Interviewer: The target is a carboxypeptidase-like regulatory domain-containing protein from Hymenobacter, and the binder is a nanobody, numbered sequentially along its chain.

Target: MSPSMSQMNTFLLLLALVLSLGTAHGQPTRILTGRLLDDRLEVVPRANIYARDTILIGTTDLEGYFKLDVPVTTTTLHFTAIGYEVTTLKLSRECVNLEVLLLLASTHDFMSVRRVNRQEFKRFKHLPQLYQQAYEKGLFKSRAPCASPFFTNWVPRPANR

Starting design: QVQLVESGGGLVQPGGRLRLSCAASGFDFIFANMQWYRQSPGTERELVAAISSNGGRTDYGDSVKGRFTISRDNAKTTVYLEMNSLKPEDTATYYCSAKFLTTPYWGRGTQVTVSS

Structure prediction before any mutation:
Amino acid sequence: MSPSMSQMNTFLLLLALVLSLGTAHGQPTRILTGRLLDDRLEVVPRANIYARDTILIGTTDLEGYFKLDVPVTTTTLHFTAIGYEVTTLKLSRECVNLEVLLLLASTHDFMSVRRVNRQEFKRFKHLPQLYQQAYEKGLFKSRAPCASPFFTNWVPRPANR
Amino acid sequence: QVQLVESGGGLVQPGGRLRLSCAASGFDFIFANMQWYRQSPGTERELVAAISSNGGRTDYGDSVKGRFTISRDNAKTTVYLEMNSLKPEDTATYYCSAKFLTTPYWGRGTQVTVSS
Repeated sequence: MSPSMSQMNTFLLLLALVLSLGTAHGQPTRILTGRLLDDRLEVVPRANIYARDTILIGTTDLEGYFKLDVPVTTTTLHFTAIGYEVTTLKLSRECVNLEVLLLLASTHDFMSVRRVNRQEFKRFKHLPQLYQQAYEKGLFKSRAPCASPFFTNWVPRPANR
Repeated sequence: QVQLVESGGGLVQPGGRLRLSCAASGFDFIFANMQWYRQSPGTERELVAAISSNGGRTDYGDSVKGRFTISRDNAKTTVYLEMNSLKPEDTATYYCSAKFLTTPYWGRGTQVTVSS
């Protein structure tokens, strides 16, 4: 059976659409929901959420809430907003409600990479106290995050030492 | 597709000035920390300058402090290195680097040669 010109054009358009939507096709997905606050426990609206490298998969609403539909194989999410450090979460299969904190970026000219990394690591180590405060204020439903945040250095190390 | 394209290198006399530019594309530049590295033959690549995504934090290698200035223009998605009081030891290939989220990206480099 030979396709007609119209059937060929329709097939090519459908193929192009499938390729352009070519995320998670044929893979199971799951819904992740949650809320984003900052280290003052204020909402962070319109923050960007990335799954890999440069792939934007969602944003937070005006009250800091988000809803994501991601492949079950997704292991990492990144949360960004202007004026904040990136928060990176390592996901588990069991964790579907993500309560996330962003840390305000500091502004200090001529601060060394080593000093920045030390200060940001100290702020990262303070996250459990912030989660406890958010829980006590009724802003978060849990005292501790089910997805593990992890720390990264401010600048990359060169691949060749 | 991420691209970092350096320009502004060249030959200059000791004591001279140069301004390097790095045009960036393919990622959300406003969320990236930007850096300049340099490498001479037979040496390891070293950090020259770094600037945070919001421009509020900068750092410099000890040998360039007070002589070099890193800056960024988020509207042009471009990072700059102003190099003053250049010395022969500043001769190197200068690389633009971006850390976006957790991933580093590298430009192809631009040559700076300082000689009398």

How does it sit?

Designer: Every structure here, like every gain, loss or tie, is computed rather than measured. CDR1 and CDR3 cover the target's strand residues Y50, H78 and T80 and the nearby I82. The target's W154 to P158 loop lies across the binder's N33, Q35, Y37 and A50. In CDR2, R57 forms salt bridges with target E85 and E120.

Interviewer: What does the first step, D59->L with F100->G, do?

Designer: It is predicted to be damaging. In CDR2, leucine trades aspartate's hydrogen bond to the target's V113 backbone for packing on V116 and W154. In CDR3, glycine gives up the ring that lay on target Y50 and T54. The pose shifts, and either substitution could be responsible.

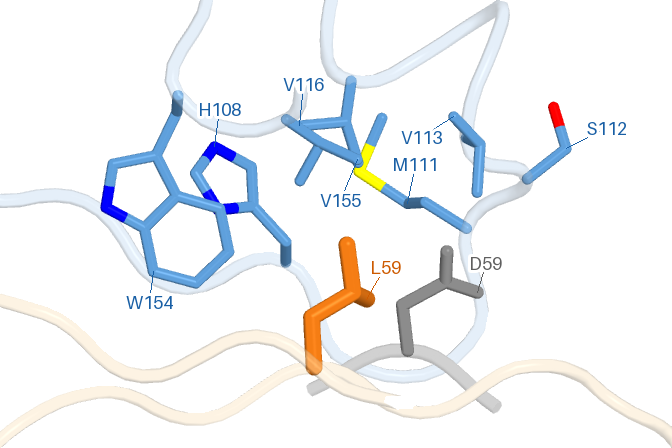
D59->L near target V113, V116 and W154, with the old side chain gray, the new one orange and target residues blue. These views use one predicted model apiece and draw its polar contacts as dashes; a bond that most other predictions lack is treated as absent in the text.

Interviewer: And F27->H with N33->W, both in CDR1?

Designer: They underperform badly in silico, with no reliable pose. F27 only grazes the target, but N33 packs on target W154 and hydrogen-bonds to its backbone. A bulky tryptophan may not fit there, though the pair can't be separated.

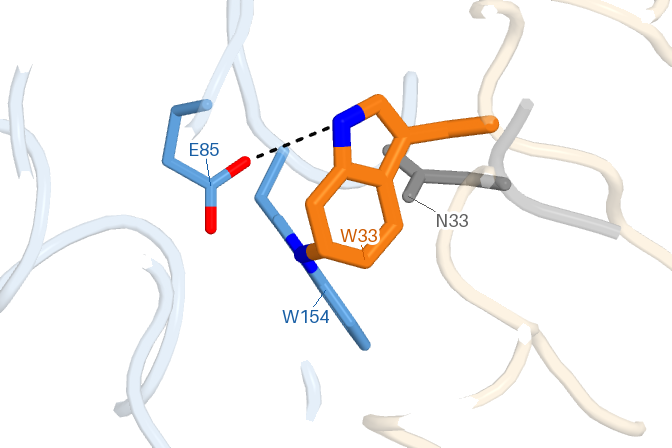
N33->W with target E85 and W154.

Interviewer: What about I51->L in CDR2?

Designer: That is expected to enhance affinity, and it becomes the baseline. Both side chains hardly reach target W154, so the contacts don't explain the gain.

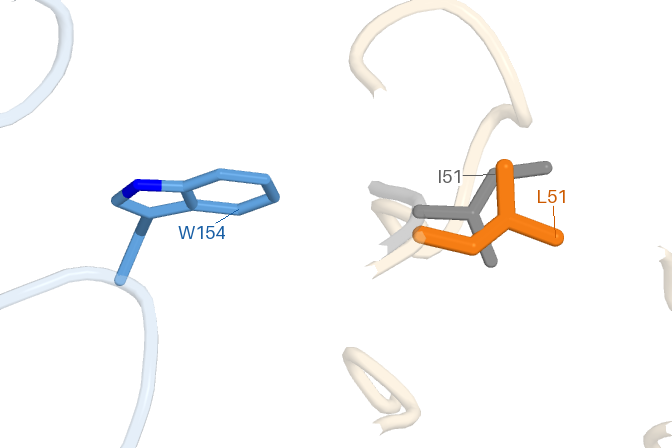
I51->L beside target W154.

Interviewer: How do F31->Y and S52->T fare?

Designer: The prediction is a large loss. In CDR1, F31 rests on target T80, A81 and I82; tyrosine's hydroxyl bonds to target N48, but the ring leaves T80. Threonine in CDR2 packs on target W154 as serine does. Binder R57 also loses its salt bridge to E85, so a new hydrogen bond may not repay disruption elsewhere.

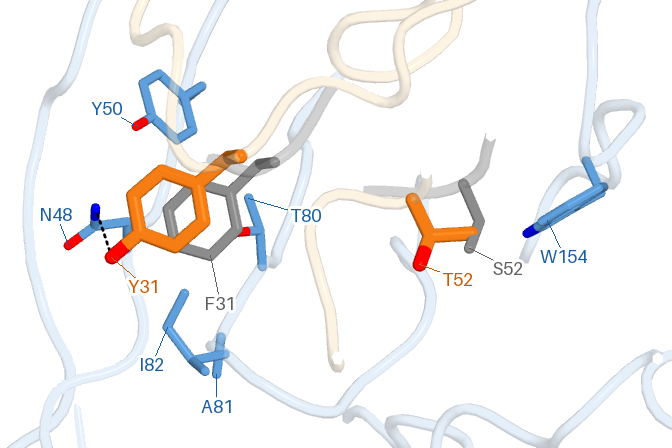
F31->Y and S52->T with target N48, T80, I82 and W154.

Interviewer: Suppose we take F31->L with R57->P.

Designer: Affinity is expected to fall sharply. Leucine keeps target A81 and I82 but loses T80. Proline gives up arginine's salt bridges, its hydrogen bond to target S106 and its packing on V116 and W154. That looks like the greater cost, particularly as proline also restricts the backbone.

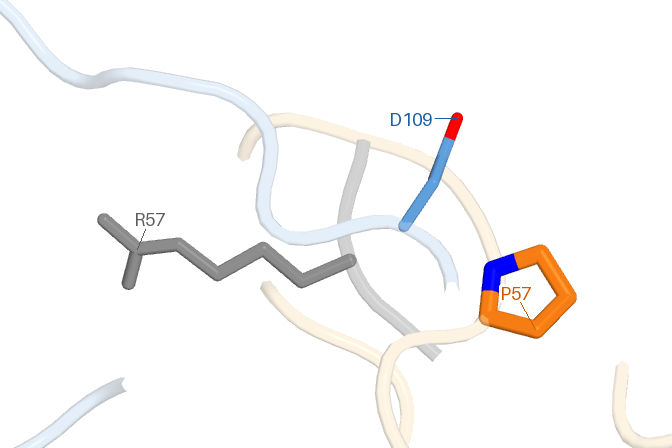
R57->P near target D109, with the old binder laid onto the new pose.

Interviewer: What happens with F27->W and P104->K?

Designer: They are predicted to be very damaging, and no dependable pose emerges. In the baseline, F27 touches target T54, and P104 in CDR3 lies against target P156. Lysine replaces a compact, rigid contact with a flexible charge, but the larger ring at 27 could also be at fault.

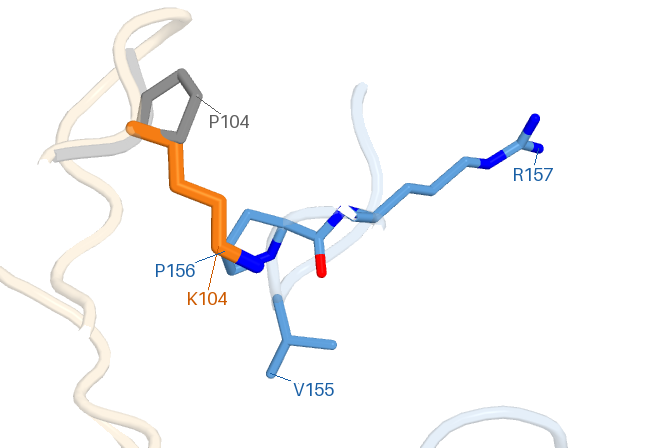
P104->K by target V155, P156 and R157, with the variant laid onto the earlier pose.

Interviewer: And F100->V with L101->T in CDR3?

Designer: The pair underperforms severely in silico, leaving the pose uncertain. F100 covers target Y50 and T54, while L101 covers Y50, H78 and V86. Shorter, beta-branched side chains probably can't span that surface.

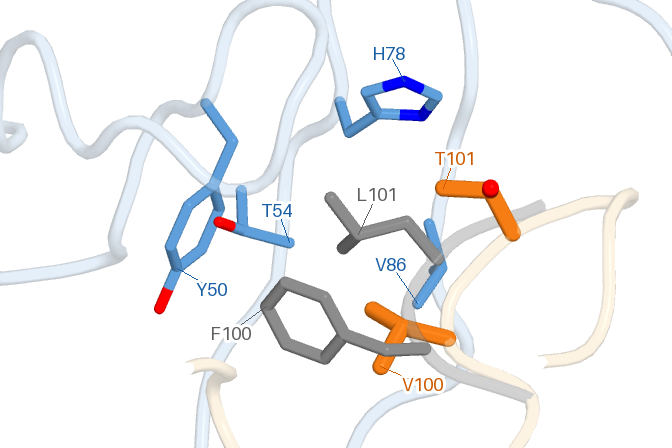
F100->V and L101->T by target Y50, T54, H78 and V86, with the variant laid onto the earlier pose.

Interviewer: What does F31->N do alone?

Designer: It is expected to reduce affinity greatly, and the complex can't be modelled with confidence. The likely reason is that a polar amide poorly replaces nonpolar packing on target T80, A81 and I82.

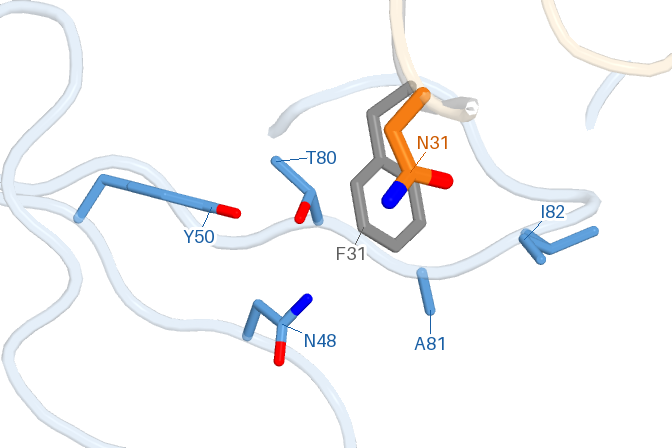
F31->N with target T80, A81 and I82.

Interviewer: How about D28->S with Q35->N, in CDR1?

Designer: Heavy damage is predicted. Both side chains get shorter: serine loses aspartate's hydrogen bond and packing with target Y50, and asparagine keeps target V155 but misses P156. Either loss of reach could matter.

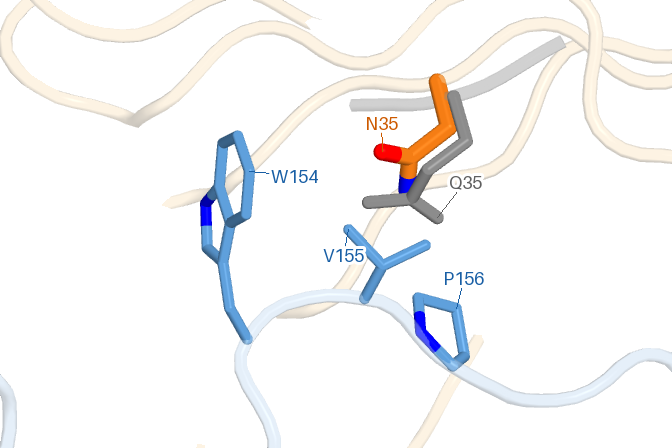
Q35->N with target W154, V155 and P156.

Interviewer: And D28->S with F31->N?

Designer: This also falls far below the baseline in silico, without a trustworthy pose. It alters the contacts with target Y50 and with T80 to I82 together. F31->N does comparable harm alone, so we learn little about serine.

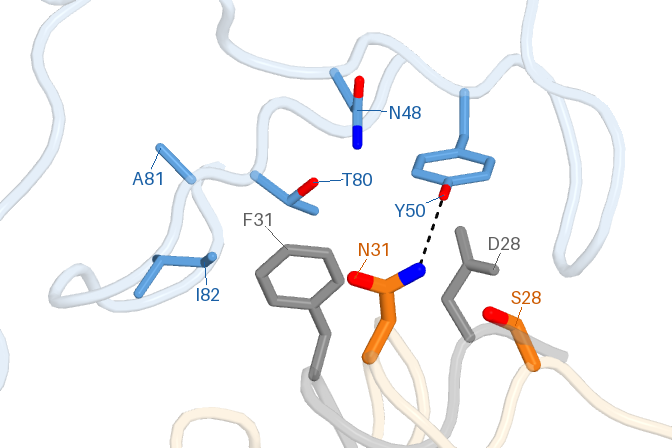
D28->S and F31->N with target Y50, T80 and I82.

Interviewer: Next is F31->V with D59->S.

Designer: That is predicted to be advantageous, and both substitutions join the baseline. Valine keeps target T80 and I82 while releasing A81. Serine bonds to the target's backbone at M111, where aspartate used V113. Binder G56 and T58 gain backbone-to-backbone hydrogen bonds with target H108, and N54 meets target A105. This closer fit of CDR2 may outweigh binder D28 losing its hold on Y50.

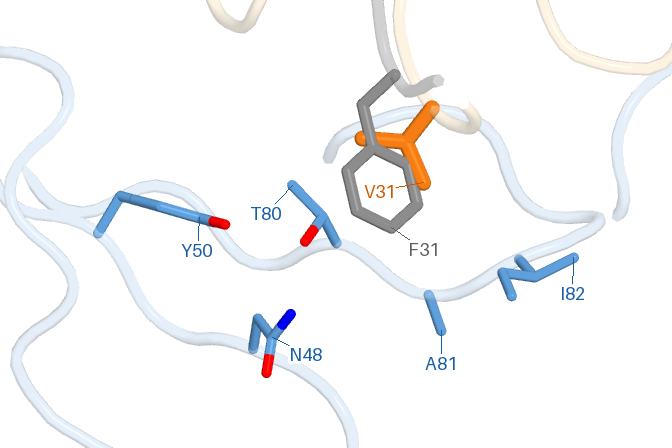
F31->V with target T80, A81 and I82.

Interviewer: What about T58->A in CDR2?

Designer: It is expected to reduce affinity. T58 pairs its backbone with target H108, F110 and M111, and makes a further hydrogen bond to F110's backbone. Alanine scarcely contacts them, and new contacts elsewhere don't compensate. Threonine favors an extended backbone, which may be what sustains the pairing.

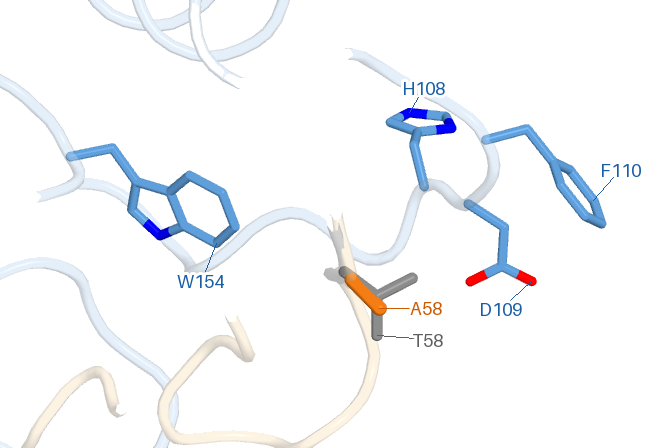
T58->A with target H108, D109 and F110.

Interviewer: And I30->M with T102->V?

Designer: Together they outperform the baseline in silico and are carried forward. Methionine in CDR1 packs on target I82, as isoleucine does. Valine in CDR3 keeps target H78, T88 and T152 but drops F150. Replacing a partly buried hydroxyl with a methyl might help, but the contacts show no clear cause and neither substitution is isolated.

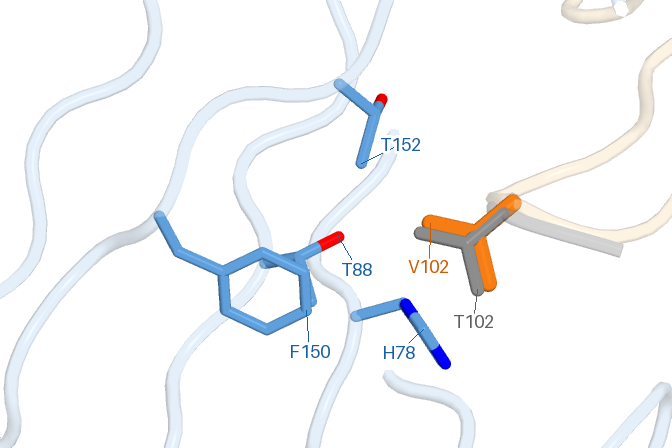
T102->V with target H78, T88, F150 and T152.

Interviewer: How does R57->Q with S97->V compare?

Designer: It is predicted to be damaging. Glutamine still touches target H108 and W154 but, being neutral, can't form salt bridges with E85 and E120. In CDR3, serine only brushes target P156 and valine makes no lasting contact. Binder N33 also lets go of W154. Lost charge pairing would fit both this step and the proline variant, though each has a second substitution.

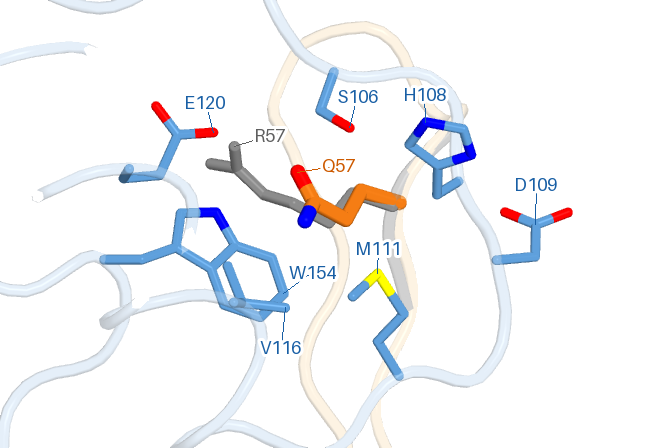
R57->Q with target S106, H108, E120 and W154.

Interviewer: What follows from S59->D with L101->R?

Designer: A steep drop in affinity is expected, with no convincing pose. In the baseline, S59 bonds to target M111, and L101 lies on target Y50, D53 and H78. Earlier designs hold a pose with D59, so I suspect the long, charged arginine on a largely aromatic patch.

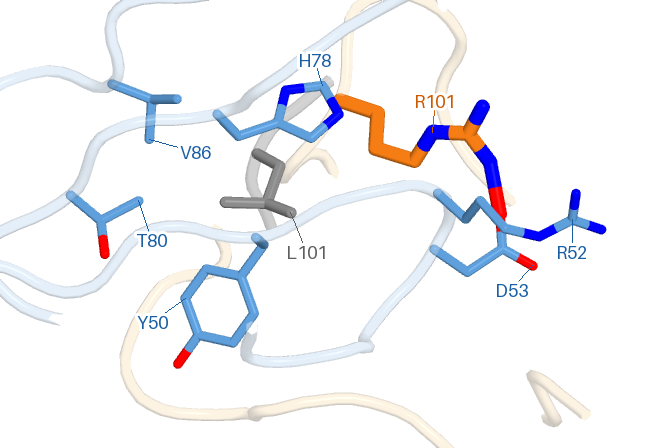
L101->R with target Y50, R52, D53 and H78.

Interviewer: And V31->F, restoring the original residue?

Designer: It underperforms in silico. The ring regains target A81, and binder D28 bonds to Y50 again, but binder N54 loses target A105 and S106. This isolates valine's advantage in the present baseline, perhaps because a smaller side chain lets CDR2 settle better.

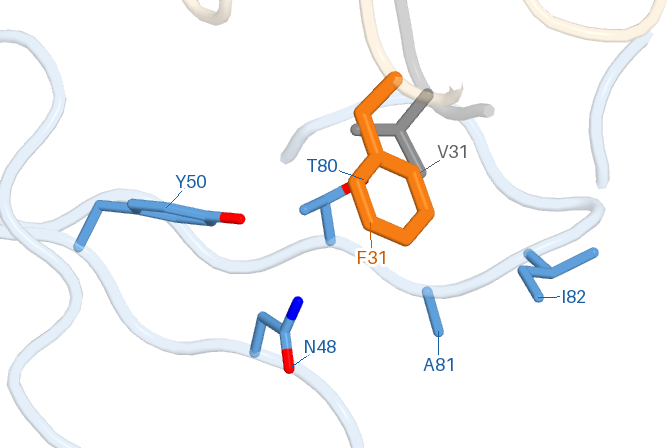
V31->F with target T80, A81 and I82.

Interviewer: Which design comes out best overall?

Designer: The one carrying I30->M, F31->V, I51->L, D59->S and T102->V. It far outperforms the start in silico, with a confidently predicted interface.

Final design: QVQLVESGGGLVQPGGRLRLSCAASGFDFMVANMQWYRQSPGTERELVAALSSNGGRTSYGDSVKGRFTISRDNAKTTVYLEMNSLKPEDTATYYCSAKFLVTPYWGRGTQVTVSS

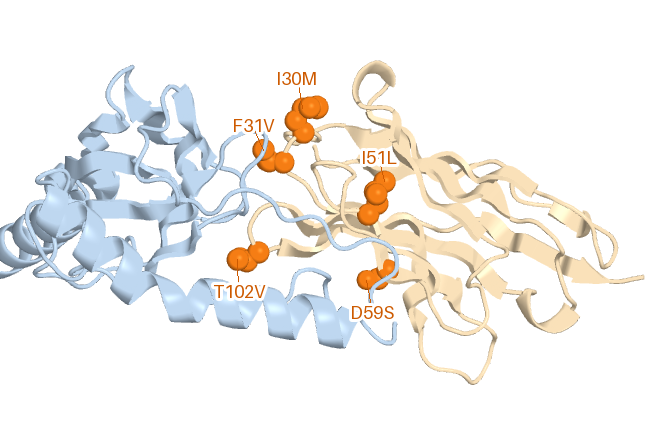
The final complex, with the target pale blue, the binder pale orange and side chains that differ from the start as orange spheres.

Interviewer: So what does this target want from a binder?

Designer: The predictions favor a CDR2 that pairs with the target's backbone from H108 to M111, with threonine at binder position 58 and serine at 59, and an arginine at 57 reaching target E85 and E120. Binder position 31 does best with compact, nonpolar valine against target T80 and I82. The target's Y50 and H78 surface appears to suit hydrophobic F100 and L101, with V102 alongside. Its W154 to P158 loop is held by the binder's N33, Q35, Y37, K99, P104 and W106.

The clearest things to avoid are asparagine at 31 and alanine at 58. Paired substitutions also argue, less firmly, against removing the charge at 57, shrinking 100 or 101, adding bulk at 33, and placing positive charge at 101 or 104.